Target, a muconolactone isomerase domain-containing protein from Hyphomicrobiales: MKFLAIAKLQAPREQLAQYMPKEPAATLKLYVDGILEQFWFAENVGPVFLLSVESAEAARVALATLPLTAANLVVYDLLPLGPLVPLGKLIPAA

Starting design, a 91-residue minibinder: GEEAEEEIEAVLEGLSGEDAWPIRYFLSWVEAASWLVREAREQNPDARRVRRALRRFLRRFARAIERYAGDSPELKAALRRLLEEFEELAQ

The site on the target combined a helical face, bearing P24, A25, T27, L28, K29, Y31 and V32, with the strand residues Q38, F39 and W40 and the loop residues L36 and E43. All structures and binding effects described here are model predictions, and experiments might show something different.

The starting design met this largely nonpolar surface with two helices. From helix 2, Y25 lay against target M20, W29 against target P24, T27, L28 and F39, A32 against target P24 and A25, and L36 against target L28 and K29. From helix 3, V50 touched target V32, L54 spanned target L28 and V32, F57 met target L28, Y31 and F39, and F61 rested on target F39. Each step mutated the current lead, initially this design, and was judged against it.

The first step, W21L in binder helix 2, ranked lower. Neither tryptophan nor leucine held a steady contact with the target, although binder L36 lost its packing against target K29. The large ring may have helped to position the helix, but the contacts offered no direct explanation. The starting design remained the lead.

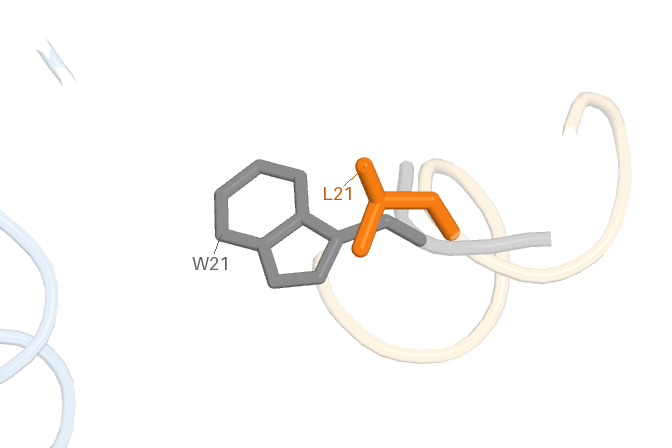
W21L, with the old binder laid onto the new pose and no target residue near enough to draw; close-ups show the old side chain in gray, the new one in orange and target residues in blue. Only one of the repeated predictions is pictured each time, with dashes for its possible hydrogen bonds; some don't hold up in repeat predictions, and the text doesn't count them.

E31P, in the same helix, was predicted to impair binding severely. The glutamate had made no lasting contact with the target, yet with proline in its place the binder had no reliable pose. Proline lacks the amide hydrogen needed for helical hydrogen bonding, so it probably distorted the helix that presented binder W29, A32 and L36. The mutation was discarded.

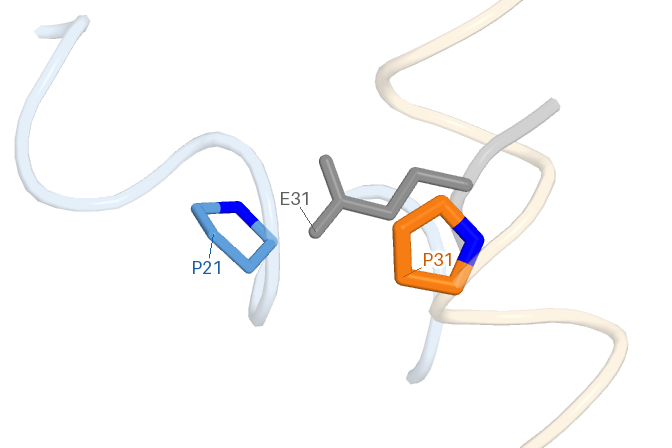
E31P on the binder, shown with target P21.

With A33E, also in helix 2, predicted affinity fell sharply. The alanine had only grazed target L28, and the glutamate variant could not be placed on the target with confidence. A longer, charged side chain beside that leucine would plausibly be both crowded and deprived of water. Alanine stayed, its slight contact perhaps reflecting how little room there was.

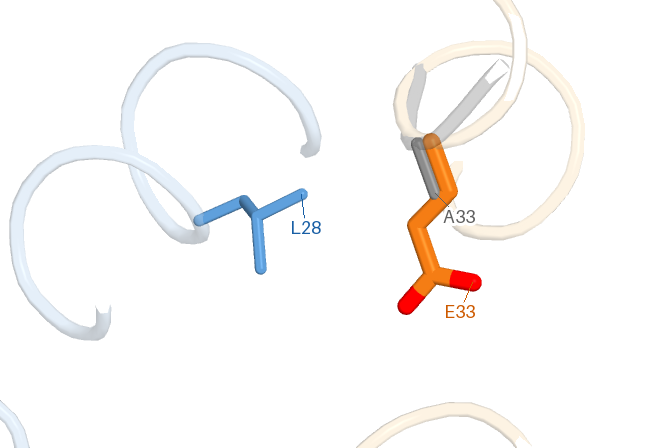
A33E on the binder, shown with target L28.

E39D, farther along helix 2, left the ranking about where it was. The mutation shortened the side chain while preserving its charge, and neither acid engaged the target steadily. Binder L36 again lost its contact with target K29, which suggested that this loss alone had not accounted for the result of W21L. The lead was unchanged.

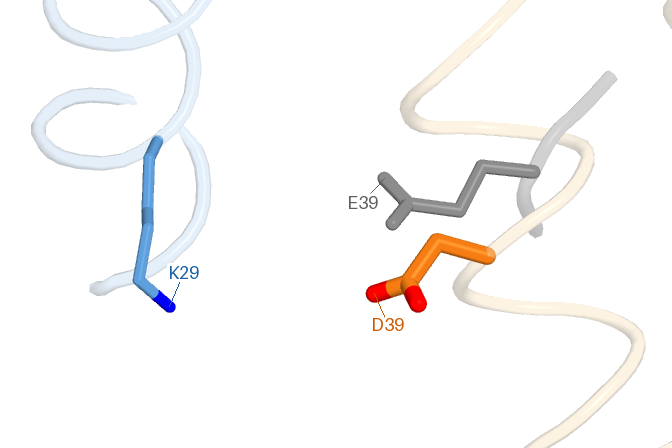
E39D on the binder, shown with target K29.

The next step, W29Y, ranked higher. Tyrosine packed against the same target residues as tryptophan had, P24, T27, L28 and F39, while in helix 3 binder Y68 gained a hydrogen bond to target E43. The smaller ring may have preserved the nonpolar packing while letting the helices settle more comfortably, though the local contacts did not distinguish the two residues. This variant became the current lead.

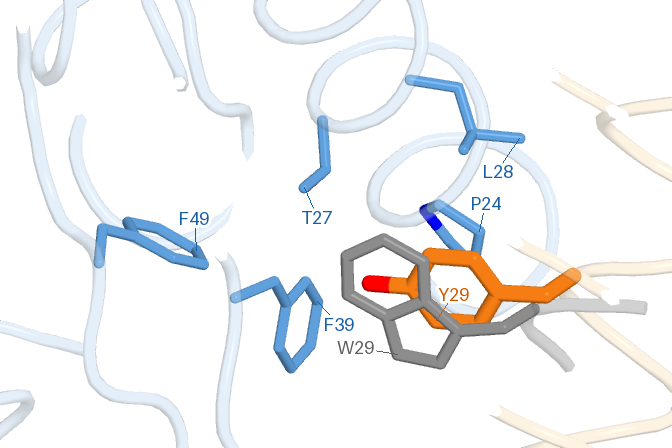
W29Y on the binder, shown with target P24, T27, L28, F39 and F49.

A32R, A33F and E39Y in helix 2, together with V50I in helix 3, scored far below the lead. No dependable pose remained. Before the change, binder A32 had fitted against target P24 and A25, and V50 against target V32, while binder A33 and E39 had just brushed target L28 and K29, respectively. Replacing two closely placed alanines with bulky residues could have held the helix away from the target, but the four mutations could not be judged separately. None was kept.

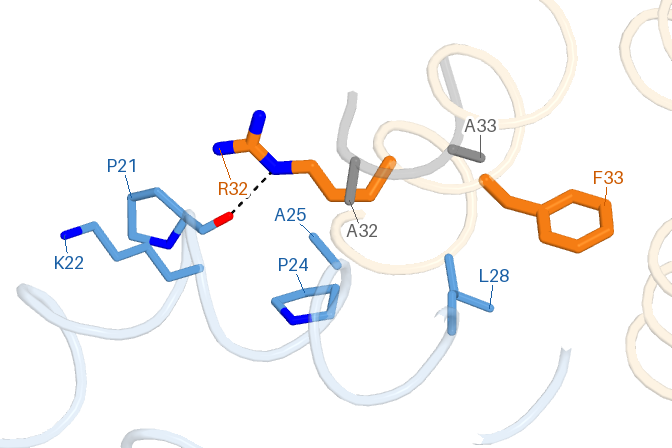
A32R and A33F on the binder, shown with target P21, K22, P24, A25 and L28.

Pairing L54I with R67Q in helix 3 made little difference to predicted binding. Isoleucine kept the leucine's contact with target V32 but not with target L28. Glutamine gave up the arginine's salt bridge to target E43, and the hydrogen bond from binder Y68 to that glutamate also disappeared. Meanwhile binder F57 reached target T27, and binder R60 packed against target F39. Either these gains offset the losses or the polar links to target E43 were worth little. The lead stayed as it was.

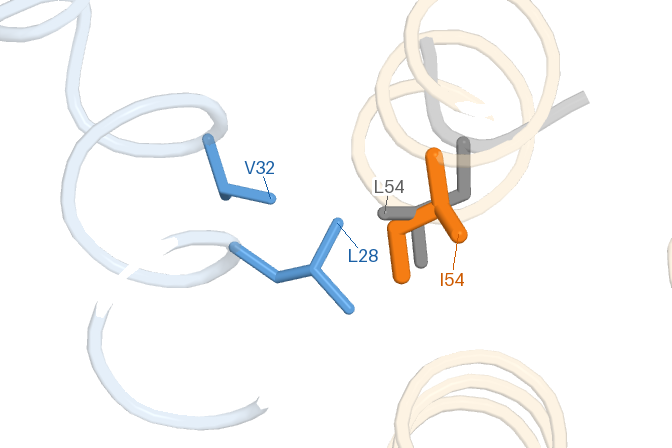
L54I on the binder, shown with target L28 and V32.

Predicted affinity dropped steeply when Y29F and A33D in helix 2 were combined with V50A and A53P in helix 3. The pose shifted. Binder F29 retained target P24 and T27 but lost L28 and F39, D33 found no stable partner, and A50 met target Y31 instead of V32. Binder P53 touched target Y31, as the alanine had.

New contacts, from binder Y25 to target P47 and from binder F57 to target W40 and F41, came as binder A32 left target P24 and A25 and binder L54 left target V32. A charge near the nonpolar face and a proline within a helix were both plausible causes, and the whole set was dropped.

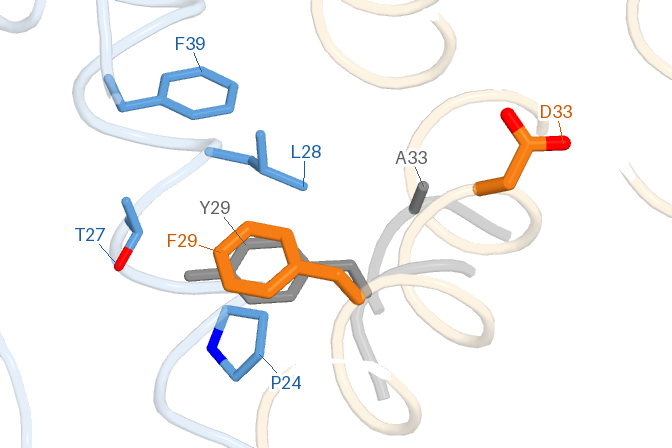
Y29F and A33D on the binder, shown with target P24, T27, L28 and F39.

Y25H with Y29M, both in helix 2, ranked much lower. In the lead, binder Y25 lay against target F39 and F41, whereas histidine reached only F39. Methionine at binder position 29 kept target P24, L28 and F39 but lost T27. Binder W21 also left target R13, and binder R67 and Y68 lost their polar links to target E43. A smaller ring and a flexible chain may have filled the surface less well than the two tyrosines, which were retained.

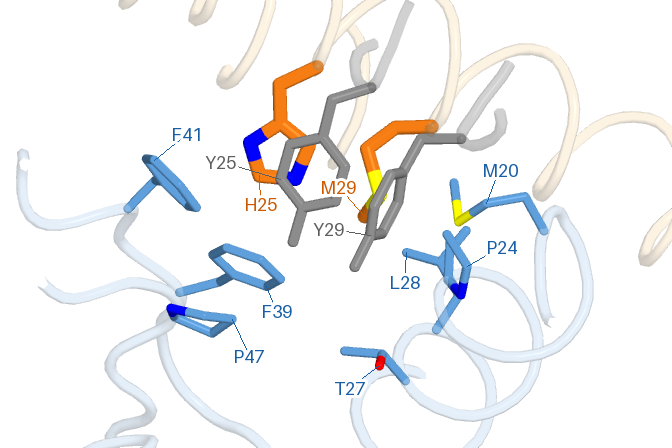
Y29M and Y25H on the binder, shown with target M20, P24, T27, L28, F39, F41 and P47.

E13D in helix 1 and A64Q in helix 3 were together predicted to improve binding. Binder position 13 had no regular contact with the target before or after. At position 64, where alanine had also made none, glutamine packed against target F39 and hydrogen-bonded to its backbone. Binder A53 additionally gained contact with target V32. A side-chain amide suits the available backbone groups of a strand, making A64Q the likelier contributor, although it was not tested alone. Both mutations entered the lead.

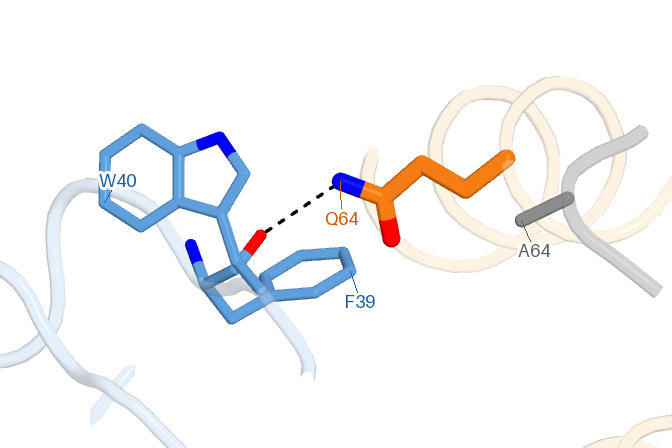
A64Q on the binder, shown with target F39 and W40.

L54I, now on its own, scored about level with the current lead. As before, isoleucine held target V32 and let go of L28, and this time binder Q64 also lost its packing against target F39. The position apparently tolerated either branching pattern in a nonpolar side chain of this size. With no predicted gain, leucine was kept.

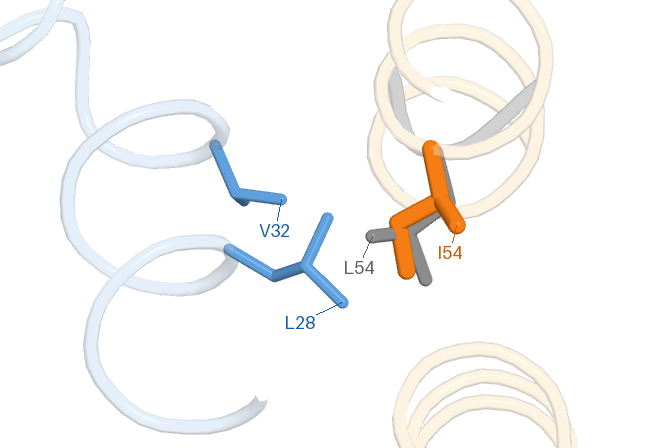
L54I on the binder, shown with target L28 and V32.

The combination of Y29E in helix 2 and R60D in helix 3 was expected to hurt binding greatly. Glutamate still touched target P24 and L28 but lost T27, and it put a charge where an aromatic ring had covered nonpolar surface. Binder R60 had hydrogen-bonded to target Q38 and lain against F39, whereas the short aspartate lost the bond and scarcely reached the ring.

Binder L54 and Q64 also lost packing against target V32 and F39, respectively. Fresh contacts from binder W21 and S28 to target M20, and from binder P22 to target F41, evidently did not compensate. Neither mutation was carried forward.

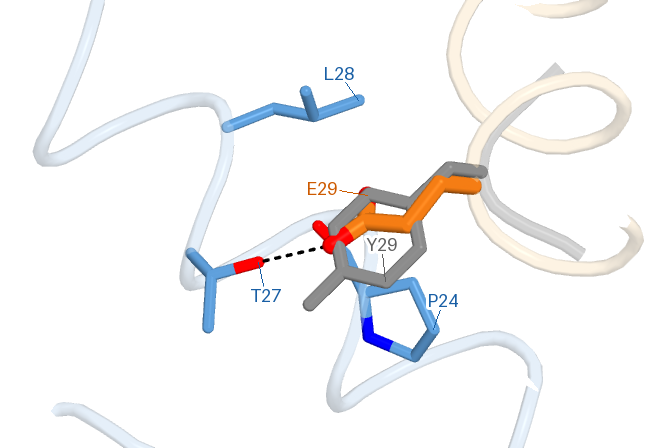
Y29E on the binder, shown with target P24, T27 and L28.

A53V, in helix 3, ranked below the lead. Alanine and valine both packed against target Y31 and V32, so the contacts did not explain the difference. The branched valine may have crowded a close approach between helices, and it is also less favorable to helix formation than alanine. The lead kept A53.

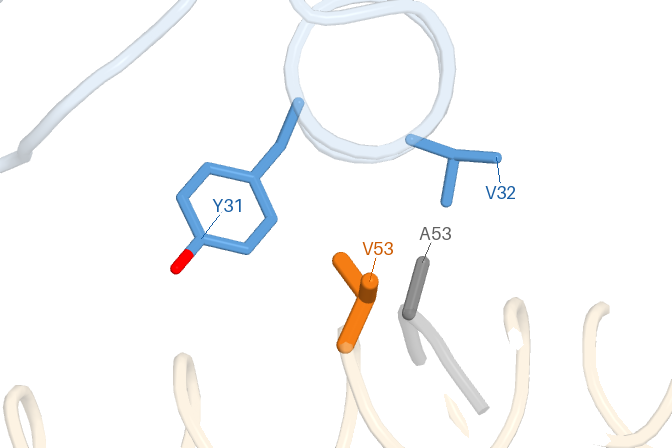
A53V on the binder, shown with target Y31 and V32.

A step joining Y29F in helix 2 to F57H, F61L and R67F in helix 3 scored far lower. The resulting pose was too uncertain for contacts to be assigned. In the lead, binder Y29 had covered target P24, T27 and L28, F57 had spanned target L28, Y31 and F39, F61 had touched target F39, and R67 had paired with target E43. A polar histidine in the middle of the nonpolar patch was a reasonable suspect, but no single mutation could be blamed. All were set aside.

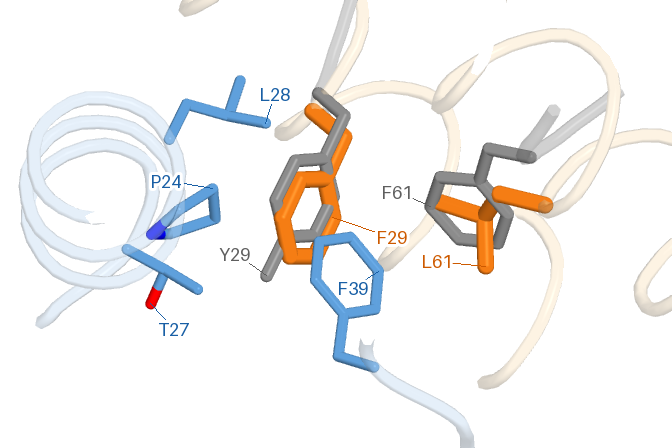
Y29F and F61L on the binder, shown with target P24, T27, L28 and F39.

L36N in helix 2 with F57L in helix 3 was predicted to weaken binding substantially. Asparagine lost the leucine's packing against target L28 and K29, and binder L57 kept target Y31 and F39 but no longer reached L28. Both mutations therefore withdrew nonpolar cover from the same target leucine, a likely reason for the result.

Elsewhere, the backbone of binder A53 hydrogen-bonded to target Y31, binder Q64 bonded to the backbone of target F41, and binder P22 replaced W21 against that phenylalanine. Binder R49 lost its hydrogen bond to the backbone of target V32, and binder A53 its packing on that valine. The lead was retained.

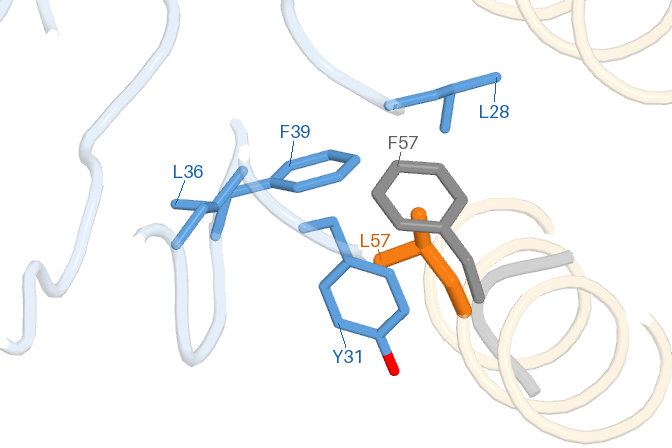
F57L on the binder, shown with target L28, Y31, L36 and F39.

E39Y in helix 2, accompanied by R49V, R60Q and Q64F in helix 3, ranked far lower. Tyrosine made no steady contact where glutamate had skimmed target K29. Binder Q60 preserved the arginine's bond to target Q38 and its packing on F39. Binder V49 and F64, however, could not supply the side-chain hydrogen bonds to the backbones of target V32 and F39, and F64 packed against target F41 instead. Binder W21 and A53 also lost contact with target F41 and V32, respectively. The missing backbone bonds offered a plausible explanation, though none was removed in isolation, and the set was not adopted.

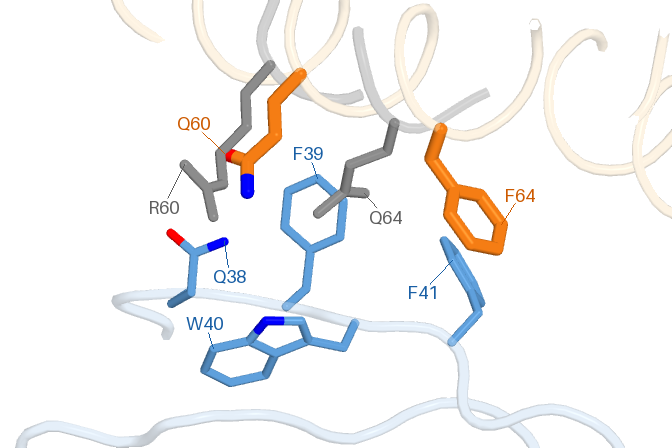
Q64F and R60Q on the binder, shown with target Q38, F39, W40 and F41.

With L12A in helix 1 and A53S, R60E and F61L in helix 3, predicted affinity rose. Binder position 12 remained without a steady target contact. Serine kept the alanine's packing against target V32 but not Y31, and binder L61 met target F39 as phenylalanine had. Binder F57 gained target T27, while binder W21 lost target F41.

Despite the reversed charge, binder E60 both hydrogen-bonded to target Q38 and packed against F39. Arginine, glutamine and glutamate had all made these contacts while aspartate had not, suggesting that reach mattered more than charge in forming them. No one mutation could be credited with the gain, and all four were carried forward.

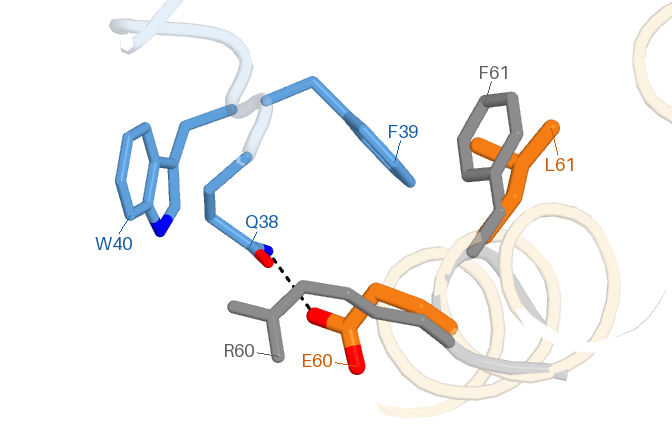
R60E and F61L on the binder, shown with target Q38, F39 and W40.

This variant was the best design overall. It carried L12A, E13D, W29Y, A53S, R60E, F61L and A64Q, ranked far above the start and had a confidently predicted interface.

Final design: GEEAEEEIEAVADGLSGEDAWPIRYFLSYVEAASWLVREAREQNPDARRVRRSLRRFLRELARQIERYAGDSPELKAALRRLLEEFEELAQ

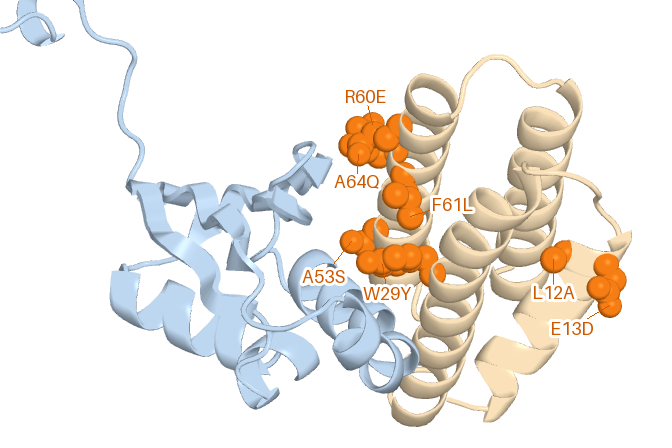
The whole final complex, with the target in pale blue, the binder in pale orange and the side chains that differ from the start as orange spheres.

For this target, the predictions favored nonpolar cover over target P24, L28, V32 and F39. On the binder, that meant tyrosine at 29, leucine at 36, valine at 50, leucine or isoleucine at 54, and phenylalanine at 57, which reached target T27, L28, Y31 and F39. Leucine was compatible with position 61. Small residues were favored where the helices came close: alanine at binder positions 32 and 33, and alanine or serine at 53.

Around this core, the favored design placed long polar side chains, with binder R49 and Q64 bonding to the backbones of target V32 and F39, and binder E60 to target Q38. Binder R56 and Y68 added hydrogen bonds to target Y31 and E43, although links to E43 appeared dispensable in one step. The predictions argued against proline within the binding helices, glutamate at binder position 33, valine at 53 and leucine in place of W21. Less directly, because the mutations came in groups, they also disfavored bulk at binder positions 32 and 33, charge at 29, thinner cover over target L28, and nonpolar replacements for the residues that bonded to the target's backbone.